Reshaping a nanobody against a glutaredoxin-like protein

The site on this glutaredoxin-like protein, from an unclassified Caudoviricetes virus, posed a problem of mixed chemistry. Methionine, proline and phenylalanine side chains lay among lysines and serines, so a binder had to cover nonpolar surface without stranding polar groups. Every structure and binding effect described here was computed, not measured.

Target sequence: MENTDNRYTLWTKEIGFCPKCMMAKQVLEANGVEFVERAIDSEENLAHLETFKSIGISSAPIITKGVTTDRLEVVSTGFEPDILAKL

Starting nanobody: QVQLVESGGGLVQAGGSLRLSCAASGSTSSIIAMGWYRQAPGKQREVVATSFYTGMTYYADSVKGRFTISRDNDKNTVDLQMNNLKPEDTADYYCRAEDFYGTWDNPGYWGQGTQVTVSS

Predicted structure:
Amino acid sequence: MENTDNRYTLWTKEIGFCPKCMMAKQVLEANGVEFVERAIDSEENLAHLETFKSIGISSAPIITKGVTTDRLEVVSTGFEPDILAKL
Amino acid sequence: QVQLVESGGGLVQAGGSLRLSCAASGSTSSIIAMGWYRQAPGKQREVVATSFYTGMTYYADSVKGRFTISRDNDKNTVDLQMNNLKPEDTADYYCRAEDFYGTWDNPGYWGQGTQVTVSS
Repeated sequence: MENTDNRYTLWTKEIGFCPKCMMAKQVLEANGVEFVERAIDSEENLAHLETFKSIGISSAPIITKGVTTDRLEVVSTGFEPDILAKL
Repeated sequence: QVQLVESGGGLVQAGGSLRLSCAASGSTSSIIAMGWYRQAPGKQREVVATSFYTGMTYYADSVKGRFTISRDNDKNTVDLQMNNLKPEDTADYYCRAEDFYGTWDNPGYWGQGTQVTVSS
């Protein structure tokens, strides 16, 4: 059951504390944006982390659109409240 | 470019109170959160409380109701009022500032730490 090629994913850091991740999540929730949260620094997602680093992303959180790793569109990196408010 | 200086640590009896203070200096305009972490001997460093530039606060479950974080934007300080202290609160306490431009490898700034010891 995959009908969400346009689904947003919020990639967060779970190891340690990520203030930017908390602020981004709050903005998304306040604006009613549907998303799935995933931990970029969990062992199961290390390949995703390396991919993001390889294209120059250097900061969490990351917001992507799409459901497959081959076709993820990066929408936002770091804390970008103006972008988050328009999703 | 940002320096953080903690003060207020010391030795206190269980049930007592302490107030920690952290002053930020330097290029502080990009700081979006300031807070306190602690590290007890043999344990990993853990977040205690964080004050966000939006006015939001975060507290670890172990300190809720006992600790209060407060921020003075004019002085660039963040304080931690610690009430009803317990021996398990004994730790080195560190001030941390989160930078808007911080990266995964350089996420922000740390102070040098201040020791809190709670004895029975």

Residues are numbered sequentially along each chain, not by an antibody scheme. Initially, the binder's CDR1 and CDR2 met the target helix bearing Pro19, Lys20, Met22 and Met23, while CDR3 reached toward the target loop around Ser58. This design served as the first lead.

1. The predicted outcome of W104F for engagement of the target was essentially no change. The binder's Trp104, in CDR3, had nestled among target Leu49, Lys53, Ile57, Ser58, Ser59, Ala60 and Ile62. The candidate could not be placed with confidence, so the tie did not establish that phenylalanine filled the same space. Trp104 stayed.

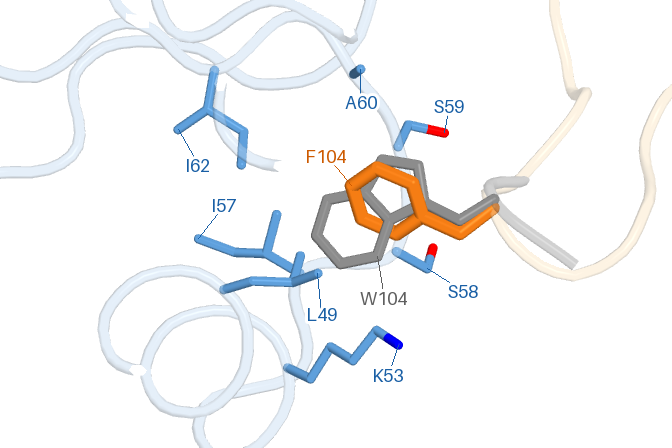
W104F near target Leu49, Lys53, Ile57 to Ala60 and Ile62, with the old side chain gray, the new one orange and target residues blue. The close-ups each come from a single predicted structure, whose polar contacts are dashed; the text goes by what most predictions agree on, which may be fewer bonds.

2. Judged against the current lead, the Y58D candidate's predicted hold was looser. Tyr58 in CDR2 had rested against target Phe17 and Met22, and no reliable pose emerged with aspartate. A short, charged side chain was probably a poor cover for these nonpolar neighbors, and the swap was dropped.

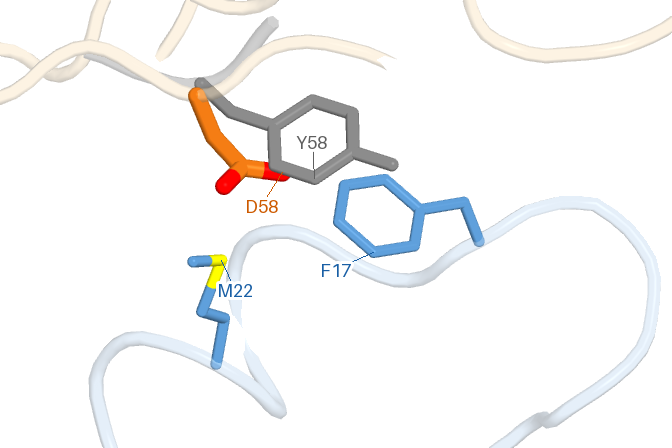
Y58D with target Phe17 and Met22.

3. The modelled grip of A33F+T50F+F52Y+N106D was far tighter than before. In CDR1, Ala33 had only grazed target Pro19, whereas Phe33 engaged Pro19, Lys20, Met23 and Phe79. In CDR2, position 50 left target Phe17 for Pro19, Met22 and Met23, which Phe52 had covered, and Tyr52 moved to target Phe79. Position 106 made no lasting contact either way.

   The pose shifted: binder Arg45 replaced Val47 against target Phe17, Met56 reached target Phe79, the Thr57 backbone hydrogen-bonded to target Gln26, and Ile32 lost its packing. Fuller aromatic coverage of the helix plausibly helped, although no single swap could be credited. This candidate became the current lead.

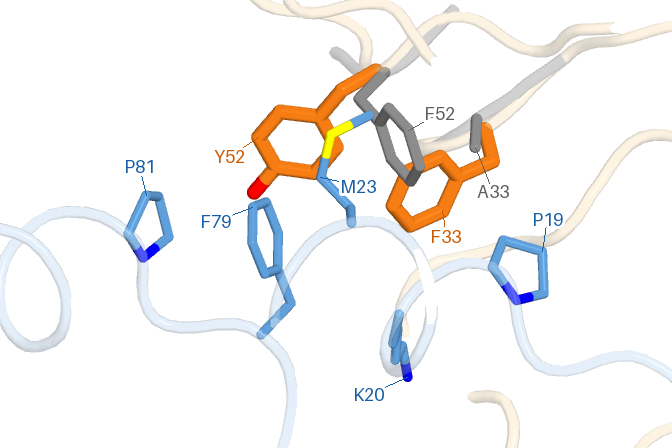
F52Y and A33F with target Pro19, Lys20, Met23, Phe79 and Pro81, the old binder laid onto the new pose.

4. Benchmarked against the current lead, I32E+T57S+Y58N+T103I ranked lower for predicted binding. Glu32 formed a salt bridge with target Lys20, and Asn58 added a hydrogen bond to target Gln26 while still touching Met22. Ser57 preserved the backbone bond to Gln26, and Ile103 merely brushed target Ser58. The new polar bonds may not have repaid the cost of shedding water, but the cause was not isolated. All four swaps were discarded.

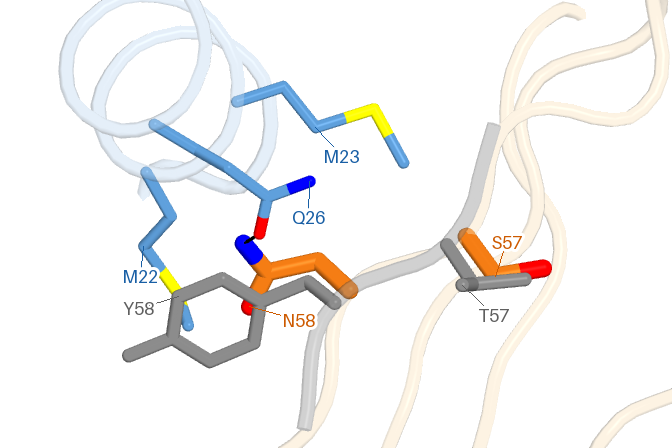
Y58N and T57S with target Met22, Met23 and Gln26.

5. With F50Y engineered in, the binder was predicted to be a far looser partner. Phe50 had lain against target Pro19, Met22 and Met23, and the tyrosine candidate had no trustworthy pose. The added hydroxyl may have found neither room nor a hydrogen-bonding partner there. Phe50 was retained.

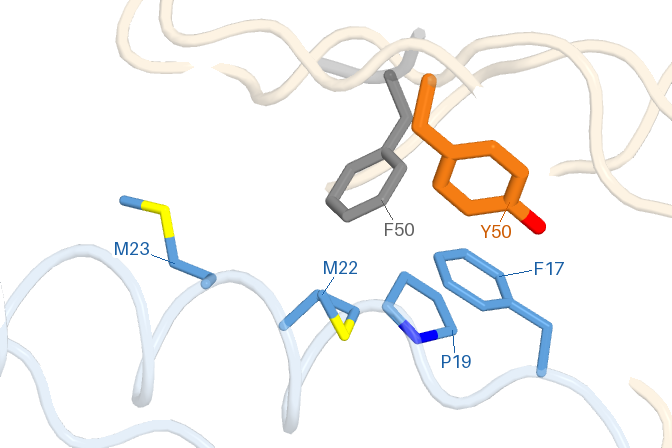
F50Y with target Phe17, Pro19, Met22 and Met23.

6. The M56L form was computed to grip the target less tightly. Met56 in CDR2 had touched target Met23, Phe79 and Pro81, but leucine missed Pro81. Methionine's longer, unbranched chain apparently suited this surface better, and it stayed.

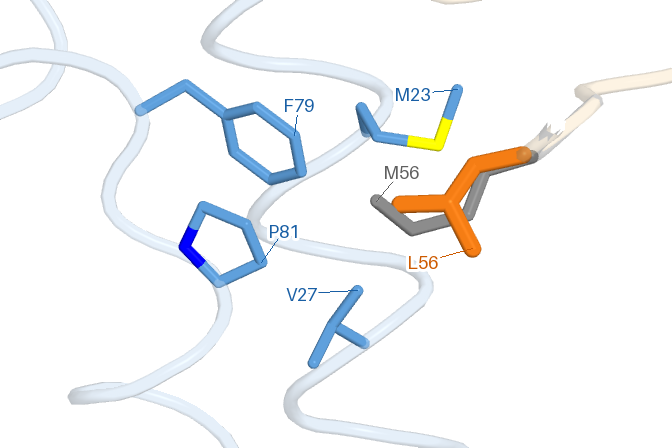
M56L with target Met23, Val27, Phe79 and Pro81.

7. The predicted outcome of T103G was an improvement. Both residues made only glancing contact with target Ser58 and Ser59, so contacts did not explain the gain. Glycine may have let the CDR3 backbone settle more easily beside the binder's Trp104. This candidate became the current lead.

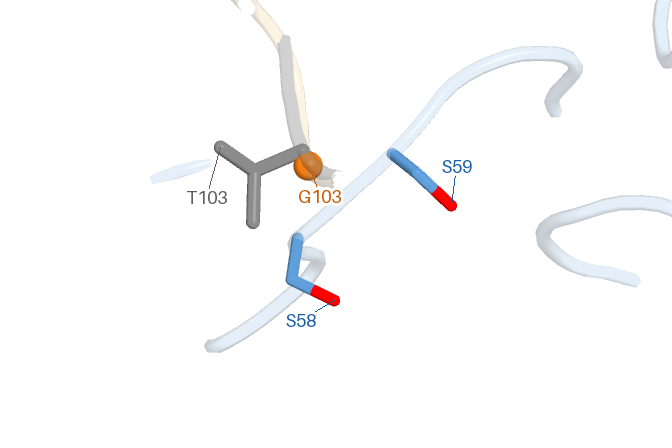
T103G with target Ser58 and Ser59.

8. Judged against the current lead, the modelled hold of Y52S+T57A+W104F+D106N was far looser. Ser52 still met target Phe79, Ala57 kept the backbone bond to target Gln26, and position 106 remained unengaged. Phe104 preserved most of tryptophan's contacts but lost packing against target Lys13 and Ile40 and a hydrogen bond to the Ile57 backbone. Gains elsewhere, including a salt bridge from binder Asp105 to target Lys13, did not compensate. Shrinking two aromatic residues may have been costly, though their effects were not separated. None of the swaps was kept.

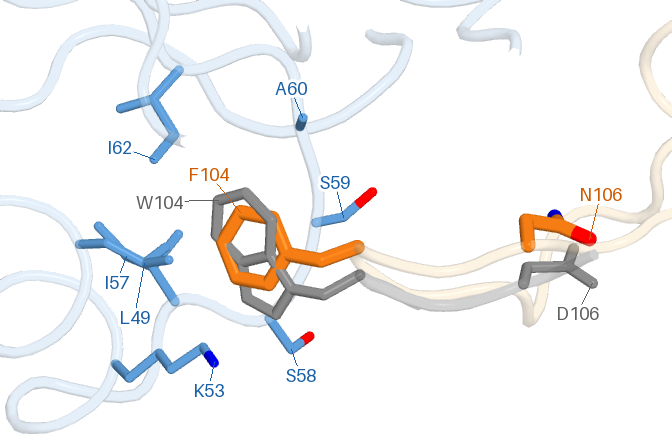
W104F and D106N with target Leu49, Lys53, Ile57 to Ala60 and Ile62.

9. The F33L candidate's predicted grip was far looser than before. The binder's Phe33 had spanned target Pro19, Lys20, Met23 and Phe79, and leucine gave no dependable pose. Nonpolar character alone was apparently insufficient without the flat ring, so the swap was rejected.

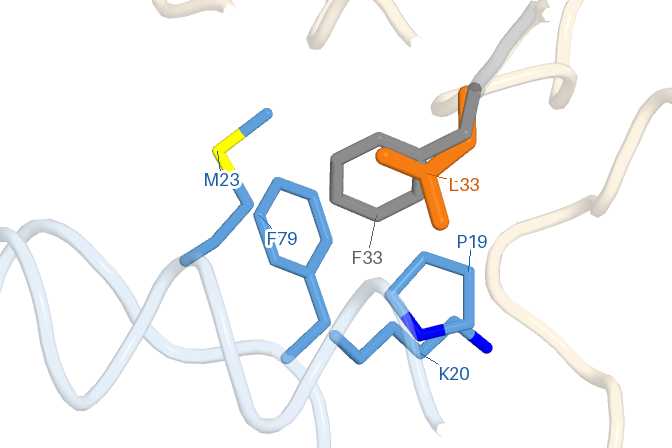
F33L with target Pro19, Lys20, Met23 and Phe79.

10. Benchmarked against the current lead, F33E ranked far lower for predicted binding. Glutamate might in principle have paired with target Lys20, but the model found no convincing placement. Putting a charge against the otherwise nonpolar patch was probably expensive, and the lead was unchanged.

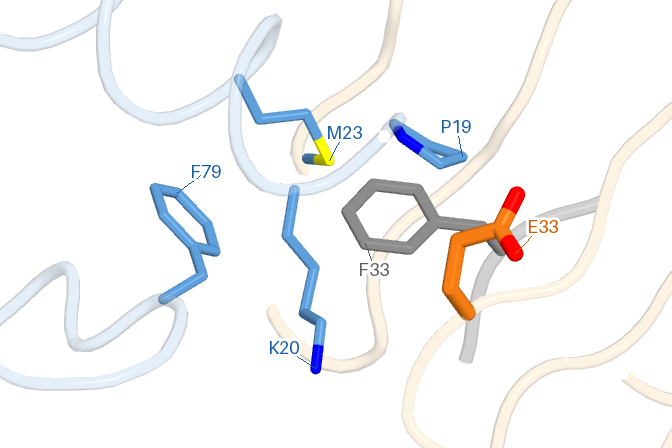
F33E with target Pro19, Lys20, Met23 and Phe79.

11. Carrying F33W, the binder was expected to be a far looser partner. Its pose was again uncertain. Tryptophan was aromatic but perhaps too bulky for the space between the target's helix and Phe79, suggesting that size mattered as well as chemistry. Phe33 remained.

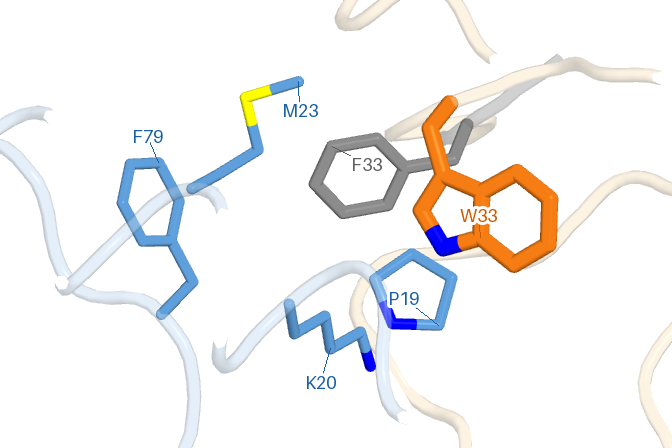
F33W with target Pro19, Lys20, Met23 and Phe79.

12. The F50V form was predicted to grip the target far less tightly. Valine scarcely reached target Pro19 and Met23 and lost Met22. Binder Tyr58 picked up target Met23, while Trp104 lost its packing on target Lys13. Valine seemed too short to cover the helix, and phenylalanine stayed.

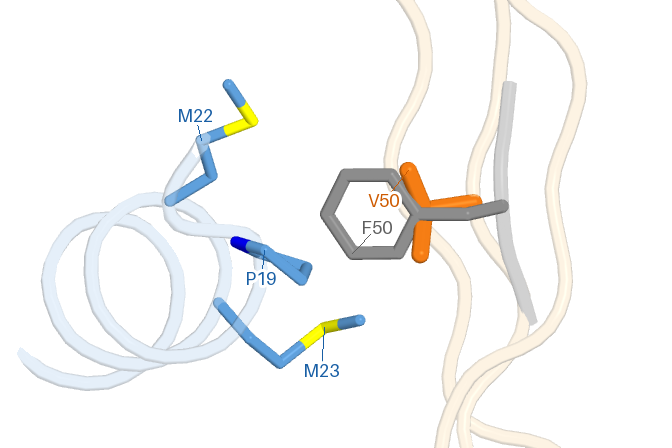
F50V with target Pro19, Met22 and Met23.

13. The computed outcome of I32L+F33Q+F50I+G103L was a large loss, with no credible pose. Ile32 and Gly103 had been marginal contacts, whereas Phe33 and Phe50 had packed against the target helix. Removing both rings was the likeliest cause, given the earlier single swaps, but the others may have contributed. The candidate was set aside.

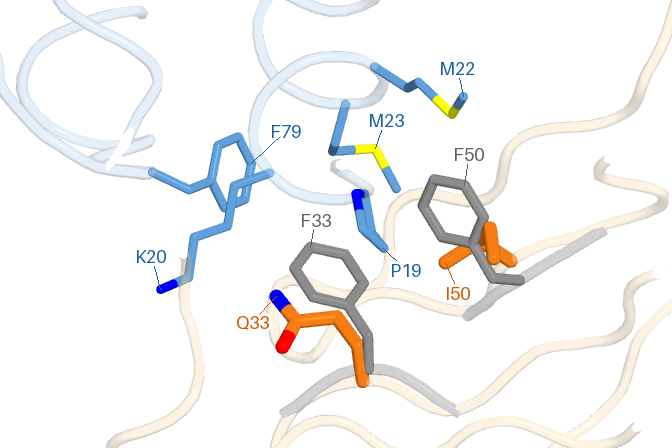
F33Q and F50I with target Pro19, Lys20, Met22, Met23 and Phe79, the candidate laid onto the earlier design's pose.

14. Judged against the current lead, the F100E candidate's predicted hold was firmer. This CDR3 position only skimmed target Lys20 before and after, and no salt bridge appeared. Longer-range attraction to the lysine, or removal of an underused nonpolar ring, might explain what the contacts did not. This candidate became the current lead.

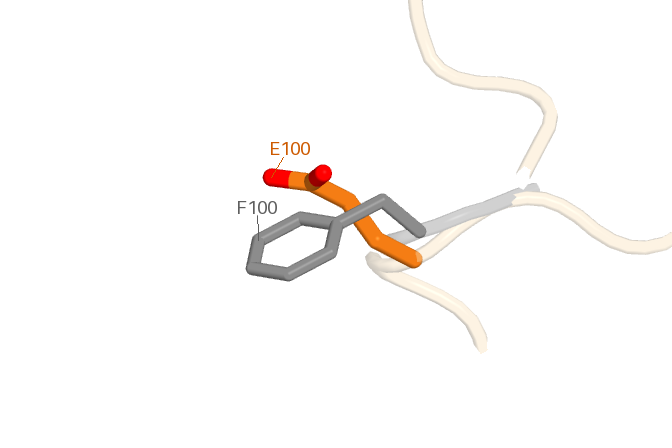
F100E, with no target residue close enough to be drawn.

15. The W104Y candidate's modelled grip was looser than before. Tyrosine touched the same target residues and kept the hydrogen bonds to Lys13, Ile57 and Ser58. The contacts thus left the loss unexplained, although tryptophan's larger ring system may have fitted more snugly. Trp104 was kept.

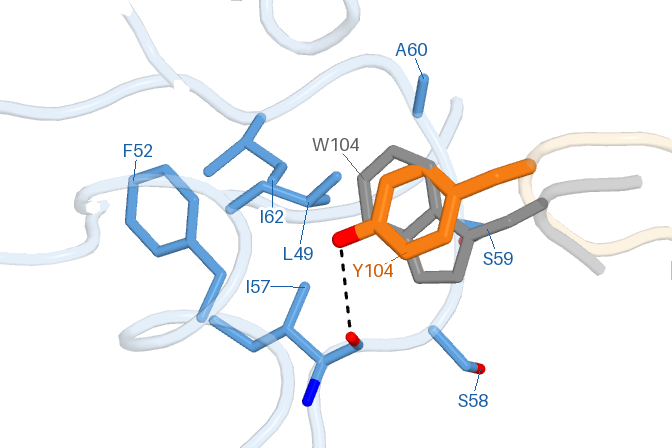
W104Y with the target's Leu49, Phe52, Ile57 to Ala60 and Ile62.

16. Benchmarked against the current lead, D105Q ranked about equally for predicted binding. Neither residue at this CDR3 position held a stable contact with the target, which probably made the charge dispensable. The swap was not adopted.

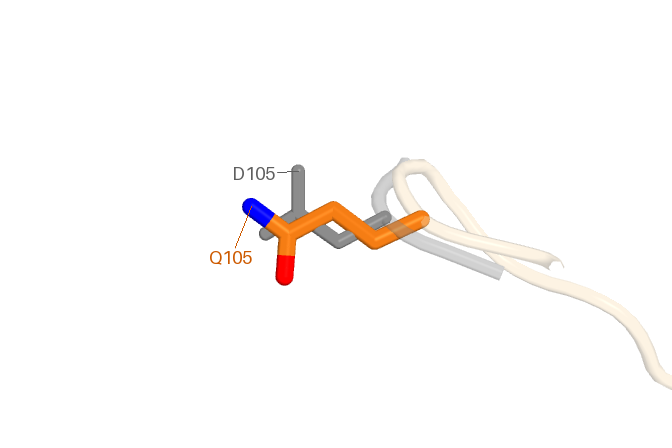
D105Q, with no target residue near enough to show.

17. With G102S engineered in, the binder was predicted to be an essentially unchanged partner. Gly102 in CDR3 had lightly touched target Lys20 and Ser59, while serine hydrogen-bonded to Lys20 through both backbone and side chain. Those bonds may simply have replaced bonds to water. Gly102 stayed.

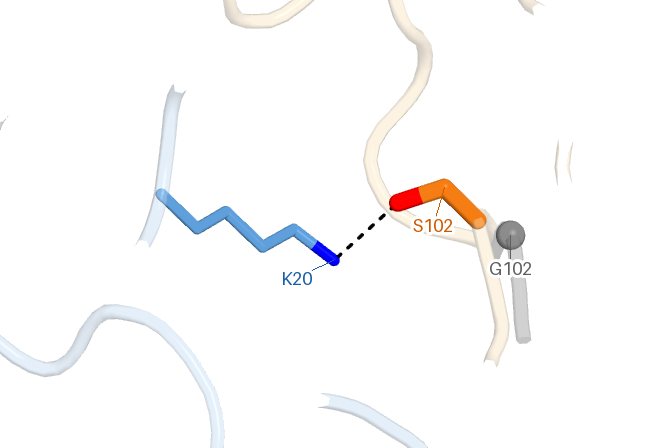
G102S with target Lys20.

The best design overall was candidate 14, which carried A33F+T50F+F52Y+F100E+T103G+N106D. It was predicted to bind far better than the starting nanobody, and its interface was modelled with confidence.

Final sequence: QVQLVESGGGLVQAGGSLRLSCAASGSTSSIIFMGWYRQAPGKQREVVAFSYYTGMTYYADSVKGRFTISRDNDKNTVDLQMNNLKPEDTADYYCRAEDEYGGWDDPGYWGQGTQVTVSS

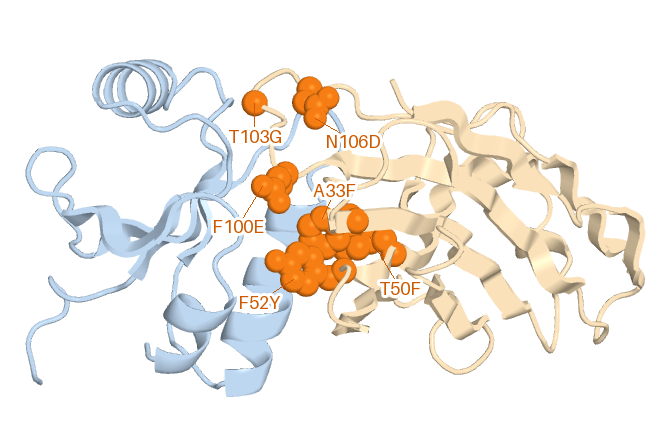
The whole final complex, with the target pale blue, the binder pale orange and side chains that differ from the start as orange spheres.

For this target, the predictions favored closely fitted nonpolar packing. Phenylalanines at binder positions 33 and 50 covered the target's Pro19 to Met23 helix, and every replacement tried in the lead fared far worse. Methionine was preferred to leucine at 56, reaching target Met23, Phe79 and Pro81. Tryptophan was the best-supported choice at 104, against target Leu49, Lys53 and the Ile57 to Ala60 loop. Binder Tyr52 and Tyr58 covered target Phe79 and Met22, respectively, while framework Tyr37, Arg45, Val47 and Trp110 surrounded target Phe17. At the margin, glycine at 103 and glutamate at 100 were favored.

The predictions argued against smaller, bulkier or more polar replacements for the two phenylalanines, against aspartate at 58, and against assuming that an extra hydrogen bond or salt bridge would tighten binding.